# A helical minibinder against a bacterial four-helix bundle

## The starting interface

The binder, a small protein of 71 residues, lies with two helices against its target, a bacterial four-helix bundle protein.

Target sequence: MVNEPNEFYDTNRDFTSLEAWRKCREVKLFFSNKILPCLPKEEKFNLDFQIRKASVSSTANVSERYGRYHYQEGIQFYRISRASLYELKDHLISCFDFKYIGIELKQEGEGLLETAKKTLNGYINFVKSKIK

Starting binder sequence: SEEEDEDEEEIKEEYKEFLKEQREDLKEHMKFIKKLIKSAKKKGDEDFAKDAKDYYNEVKKMYLKVIKLLN

In silico complex, binder last:
Amino acid sequence: MVNEPNEFYDTNRDFTSLEAWRKCREVKLFFSNKILPCLPKEEKFNLDFQIRKASVSSTANVSERYGRYHYQEGIQFYRISRASLYELKDHLISCFDFKYIGIELKQEGEGLLETAKKTLNGYINFVKSKIK
Amino acid sequence: SEEEDEDEEEIKEEYKEFLKEQREDLKEHMKFIKKLIKSAKKKGDEDFAKDAKDYYNEVKKMYLKVIKLLN
């Protein structure tokens, strides 16, 4: 049976996971340092809260994978992280639409989000190739 | 052959630093949620306070898992 719960340690998987975390962390820091300070206090229960929630979710679910679970169990956490990046993109657009930020910050955030999504997709695709 | 479980069980120092940073982020996030819950209750927004409390418990579960991985 090839169904052992604890598979061989995969150095390539760990490197990809660290890189995914780093990119998600860069997104989180961008929102914390450059976007959240632009929000009025009235957004505390709305955009401010939602951005913080999605930012933490994007890095925390990558961290959950480091618990050395099966590839199949780990991939769902990376998919959740990716969904959180899409939520952050929606929030970035809202910040621009509400005039809290200008086009330069919107474009910077979009670039960071695309890079993080690309990194997560790379890991998800790698893990999919191992599940068969 | 020789058990490769040693390599699998050894978390690189880099992974330990990653987990330590995540631990602190989750701890600070919980503090933020607590303050937000109190503020929401003072404003009478009980629906938001309930949602935030449920989310606090989710973050606490993540925090406890990270603690276990570091021990």

The binder's first helix runs past target Leu18 and Trp21, forms salt bridges with Arg22, Arg25 and Lys28, and reaches Phe45 and Phe49. The second helix also covers these phenylalanines, then returns toward target Glu64. All structures and binding effects here are computed, and would need confirming by experiment. Each mutant is made from, and compared with, the best design so far, called the incumbent.

## The aromatic patches and the amino terminus

The first mutant has tyrosine in place of Phe48, which rests against target Phe45 and Phe49. Predicted binding worsens. The mutant cannot be placed reliably on the target, so its contacts are unknown, but a hydroxyl may be costly to bury among nonpolar rings.

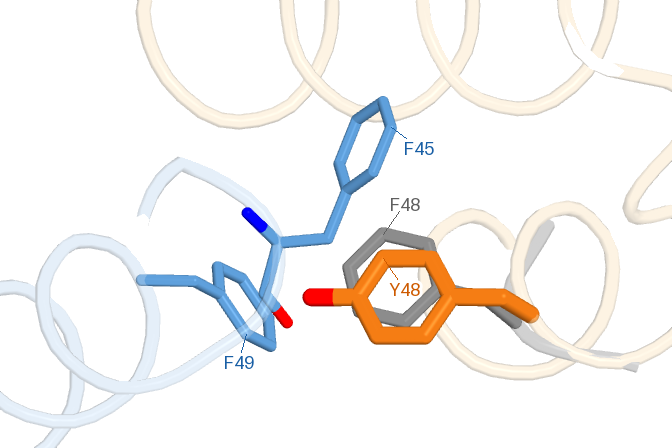
Tyrosine in place of Phe48, overlaid on the earlier pose, with the old side chain gray, the new one orange, and target Phe45 and Phe49 blue. Throughout, dashed lines are the polar contacts of just the one model drawn; the discussion ignores those that don't recur across predictions.

The next combines phenylalanine in place of Tyr15, glycine in place of Phe18 and phenylalanine in place of Leu36. Tyr15 touches target Asp14, Leu18 and Tyr66; Phe18 touches Leu18, Trp21, Val62 and Ser63; Leu36 touches Lys44, Phe45 and Phe49. Computationally, this mutant compares unfavorably with the incumbent. No dependable pose emerges. Glycine removes packing and tends to destabilize helices, although no single mutation can be blamed.

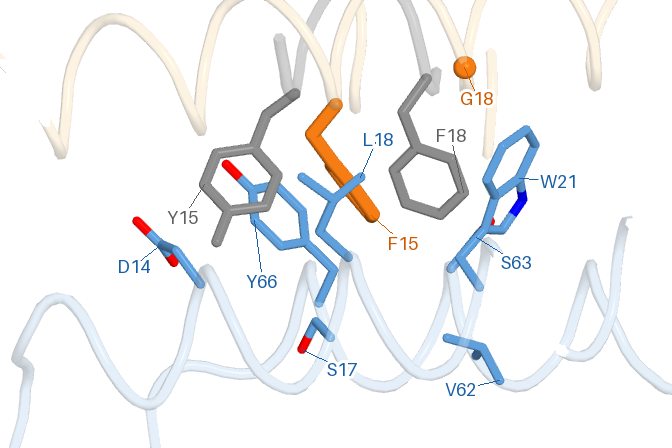
Phenylalanine in place of Tyr15 and glycine in place of Phe18, near target Leu18, Trp21 and Tyr66.

Another mutant carries valine in place of Glu8, valine in place of Gln22 and tyrosine in place of Leu26. Glu8 lies against target Tyr9, Gln22 hydrogen-bonds to Thr59, and Leu26 only grazes Val56 and Ala60. Should these mutations be adopted, the target is expected to be held more weakly. The pose is again uncertain, leaving the cause unresolved.

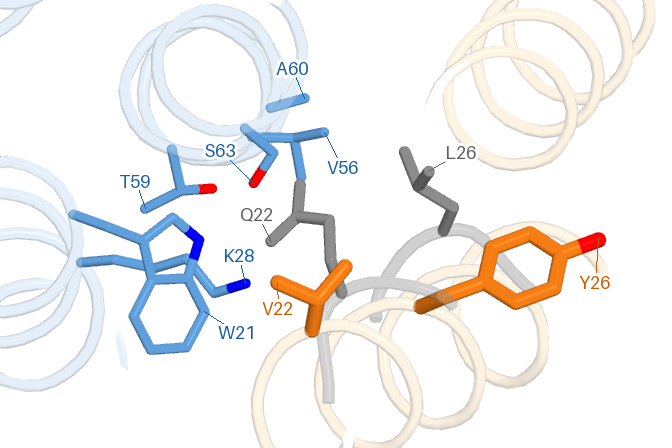
Valine in place of Gln22 and tyrosine in place of Leu26, near target Val56, Thr59 and Ala60.

Leucine in place of Asp7 alters a residue with no lasting target contact. The mutant is predicted to be about as good a binder as the incumbent. Leucine finds no partner either, which probably explains the indifference. The starting design remains the incumbent.

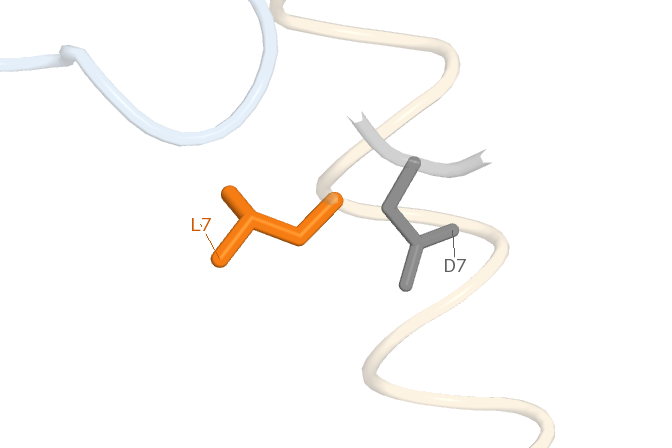
Leucine in place of Asp7, with the old binder overlaid on the new pose and no target residue close enough to draw.

## Along the first helix

Methionine in place of Phe18 changes the side chain lying against target Leu18, Trp21, Val62 and Ser63. Modelled binding improves greatly, and this mutant becomes the incumbent. Met18 keeps the contacts with Trp21 and Ser63, while binder Lys65 now approaches the like-charged target Arg68. A flexible nonpolar chain may fit here better than a rigid ring, even though it touches less.

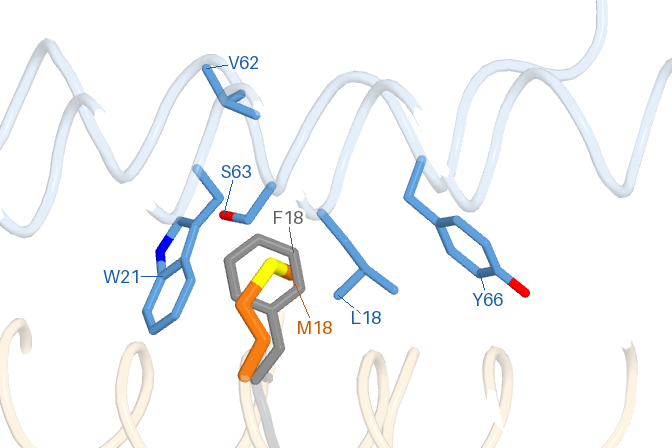
Methionine in place of Phe18, among target Leu18, Trp21, Val62, Ser63 and Tyr66.

The next mutant combines lysine in place of Glu21, threonine in place of Ser39 and valine in place of Phe48. Glu21 packs against target Trp21 and forms a salt bridge with Arg25, Ser39 touches Phe45 and hydrogen-bonds to Lys44, and Phe48 covers Phe45 and Phe49. Predicted binding worsens sharply. Lys21 sets a positive charge beside target Arg25, although binder Asp25 now pairs with that arginine. Thr39 loses the hydrogen bond, Val48 no longer reaches Phe49, and binder Lys43 leaves Phe45. Repulsion and lost packing could both contribute.

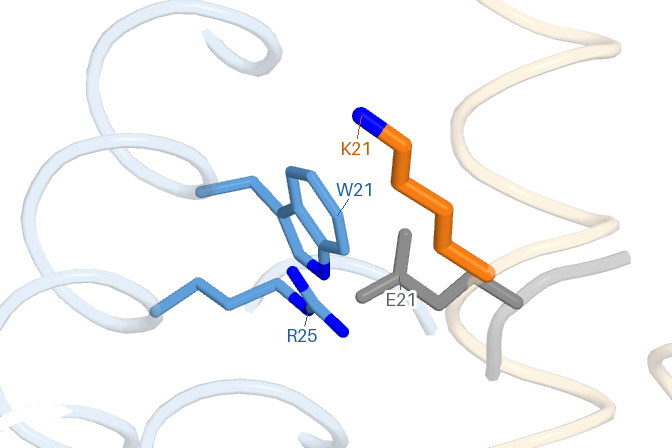
Lysine in place of Glu21, beside target Trp21 and Arg25.

Proline in place of Leu36 replaces a contact with target Lys44, Phe45 and Phe49. Computationally, the mutant binds far less well than the incumbent. Pro36 has no steady partner, and binder Lys43 loses Phe45, though Ile11 gains target Thr11. Proline lacks the amide hydrogen needed within a helix, so it probably disturbs the backbone as well as removing packing.

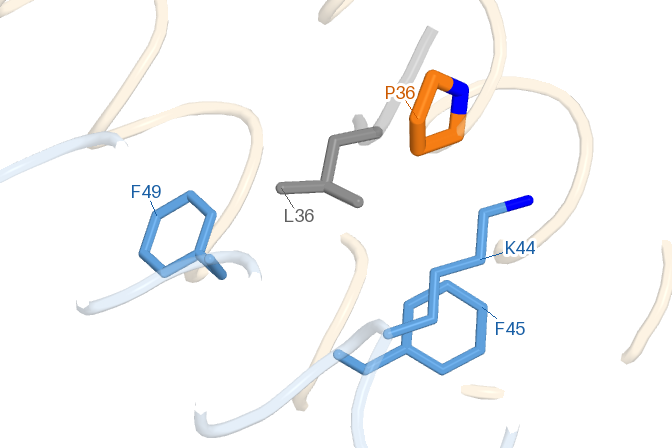
Proline in place of Leu36, near target Lys44, Phe45 and Phe49.

Aspartate in place of Glu21 shortens the acid that meets target Trp21 and Arg25. Should it be adopted, the target is expected to be held about equally tightly. Both the packing and the salt bridge survive, suggesting that the exact length of the acid matters little. The incumbent keeps glutamate.

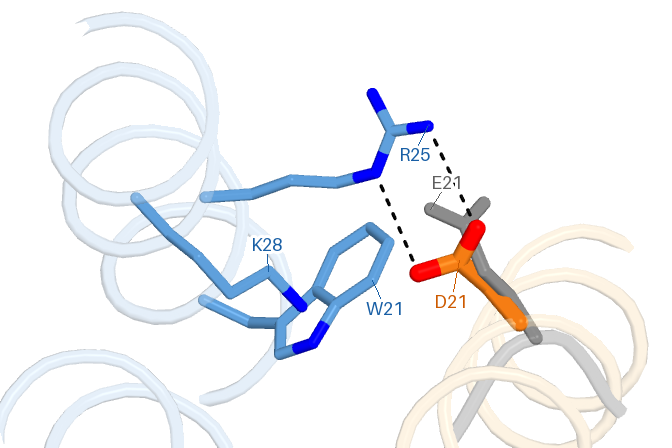
Aspartate in place of Glu21, near target Trp21, Arg25 and Lys28.

Arginine in place of Lys16 preserves the charge at a position without steady target contact. The mutant is predicted to be a better binder and becomes the incumbent. Arg16 also stays clear of the target, while binder Ile11 gains a contact with target Thr11. Any effect is presumably indirect, and the contacts do not really explain it.

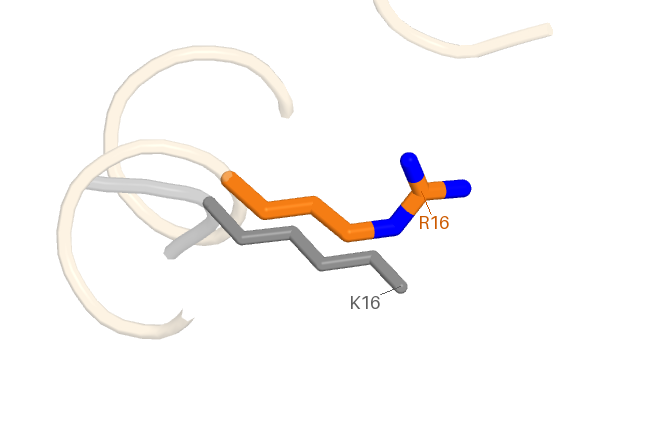
Arginine in place of Lys16, with no target residue close enough to draw.

Valine in place of Tyr15 removes a ring that now touches target Leu18 and Tyr66 and hydrogen-bonds to the backbone of Ser63. Modelled binding improves, and valine is carried forward. Val15 gives up the hydrogen bond but retains Leu18 and Tyr66. Binder Met18 and Leu69 now reach Tyr66 too, and Asp25 packs against target Lys28, although Ile11 loses Thr11. The smaller side chain may let its neighbors close around the target's tyrosine.

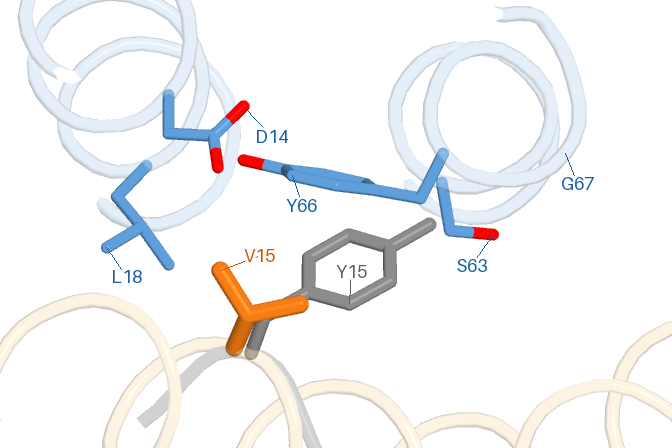
Valine in place of Tyr15, near target Leu18, Ser63 and Tyr66.

## The turn and the second helix

One mutant brings together glutamate in place of Lys43, leucine in place of Ala52 and arginine in place of Lys65. Lys43 touches target Phe45, Ala52 has no steady partner, and Lys65 forms a salt bridge with Glu64 close to Arg68. Predicted binding improves, and all three mutations enter the incumbent. Glu43 and Arg65 keep their predecessors' contacts, while Leu52 reaches target Phe49. Binder Met62 also gains Glu64, and Ile11 regains Thr11. Fuller coverage of Phe49 is a plausible benefit, but the mutations cannot be credited separately.

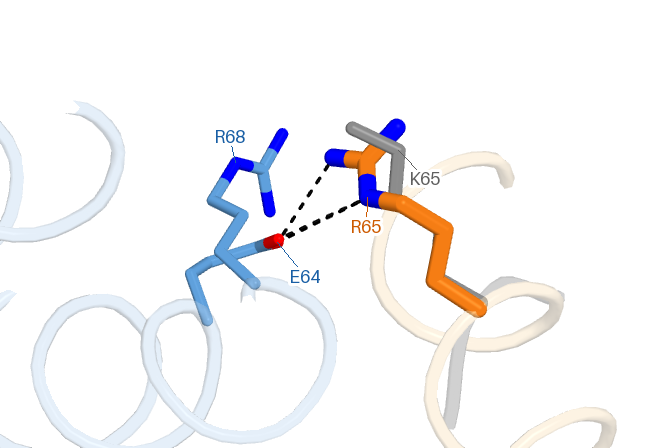
Arginine in place of Lys65, beside target Glu64 and Arg68.

Aspartate in place of Ser39 introduces a charge at a residue touching target Phe45. Computationally, this mutant binds comparably to the incumbent and is not retained. Asp39 keeps Phe45 and forms a salt bridge with target Lys44, but binder Ala40 loses Phe45. These changes may cancel, and exposed salt bridges often add little because water competes for both charges.

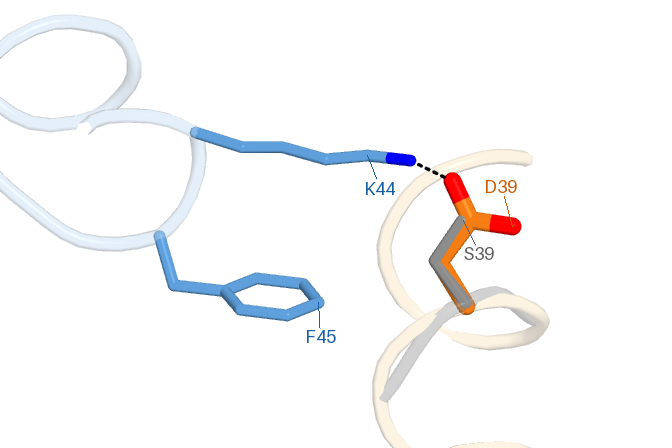
Aspartate in place of Ser39, beside target Lys44 and Phe45.

Glutamine in place of Met62 makes polar a side chain that packs against target Ala60 and Glu64. Should it be adopted, the target is expected to be held more weakly. Gln62 hydrogen-bonds to Glu64 but loses the packing, while binder Ile11 and Ala40 lose target Asp14 and Phe45, respectively. The hydrogen bond apparently does not compensate.

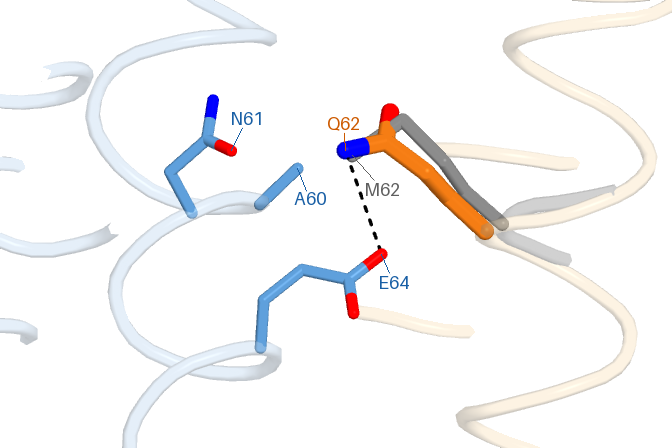
Glutamine in place of Met62, near target Ala60, Asn61 and Glu64.

## The middle and tip of the first helix

Tyrosine in place of Gln22 enlarges a residue that hydrogen-bonds to target Trp21 and Thr59 and packs against Thr59 and Ala60. The mutant is predicted to be a much worse binder than the incumbent. Tyr22 touches target Val56, Thr59, Ala60 and Val62, but the hydrogen bonds disappear and the pose shifts. Binder Val15 and Arg16 find new partners, while Ile11 and Lys12 lose contacts near the target's amino terminus. The ring is probably too bulky for this site.

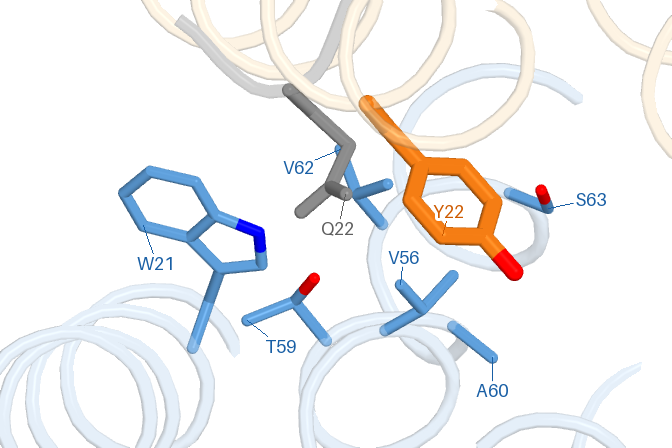
Tyrosine in place of Gln22, among target Trp21, Val56, Thr59, Ala60 and Val62.

Phenylalanine in place of Glu3 puts a ring at the binder's tip, where glutamate has no lasting partner. Modelled binding holds steady, and the incumbent is unchanged. Phe3 reaches target Thr11, Asn12 and Phe15, but packing from a potentially frayed helix end may be worth little.

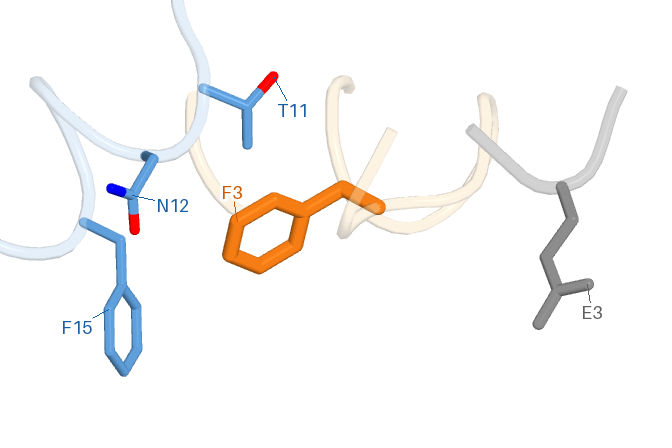
Phenylalanine in place of Glu3, near target Thr11, Asn12 and Phe15, with the old binder overlaid on the new pose.

Valine in place of Gln22, this time alone, removes the amide that hydrogen-bonds to target Trp21 and Thr59. Predicted binding holds, and glutamine stays. Val22 packs against target Trp21, Ala60 and Ser63, while binder Ile11 loses Phe15. Compact packing can evidently stand in for the hydrogen bonds, which supports bulk as the problem with tyrosine.

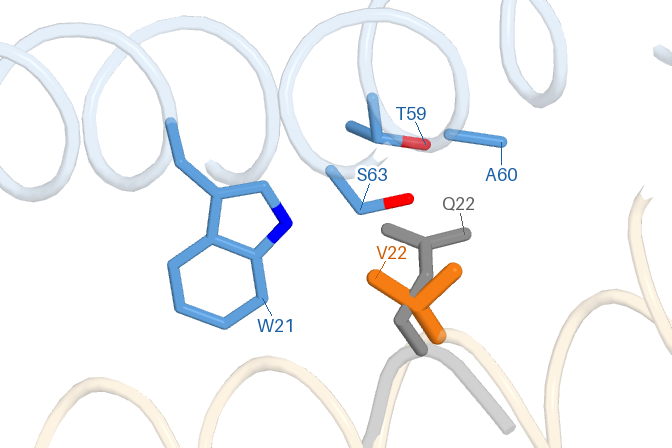
Valine in place of Gln22, near target Trp21, Thr59, Ala60 and Ser63.

## The assembled interface

The best design carries Val15, Arg16, Met18, Glu43, Leu52 and Arg65. Its interface is modelled with confidence, and it is predicted to bind far better than the starting design.

Final binder sequence: SEEEDEDEEEIKEEVREMLKEQREDLKEHMKFIKKLIKSAKKEGDEDFAKDLKDYYNEVKKMYLRVIKLLN

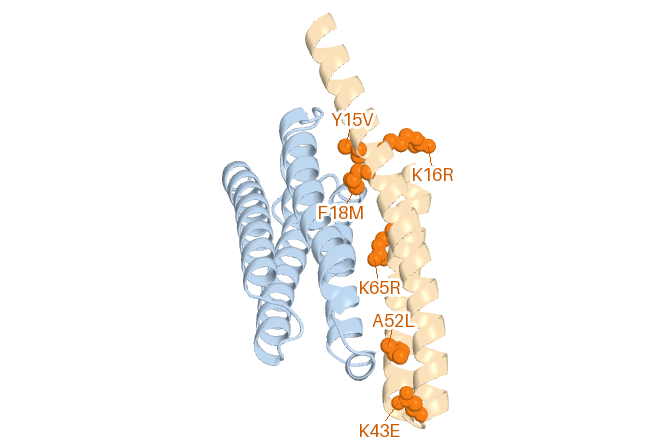
The final complex, with the target pale blue, the binder pale orange and the mutated side chains as orange spheres.

## What the target wants

The predictions favor fitted nonpolar side chains over the target's aromatic patches. Around target Leu18, Trp21 and Tyr66, they prefer valine at binder position 15 and methionine at 18 to the original rings. Over target Phe45 and Phe49, they favor keeping the binder's Leu36 and Phe48. Leu52 extends that cluster, though it is tested only alongside other mutations.

Between these patches, the modelled interface suits an acid of either length at binder position 21, facing target Arg25, and glutamine or compact valine at 22. Methionine is preferred at 62, against target Ala60 and Glu64, and a basic residue at 65 pairs with the same glutamate.

The predictions disfavor proline at binder position 36, tyrosine at 22 or 48, and glutamine at 62. Glycine at 18 and lysine at 21 are also suspect, although neither is tested alone. Extra contacts from positions 3 and 39 bring no clear predicted gain, so the priority is close packing that leaves the helices and their pose intact.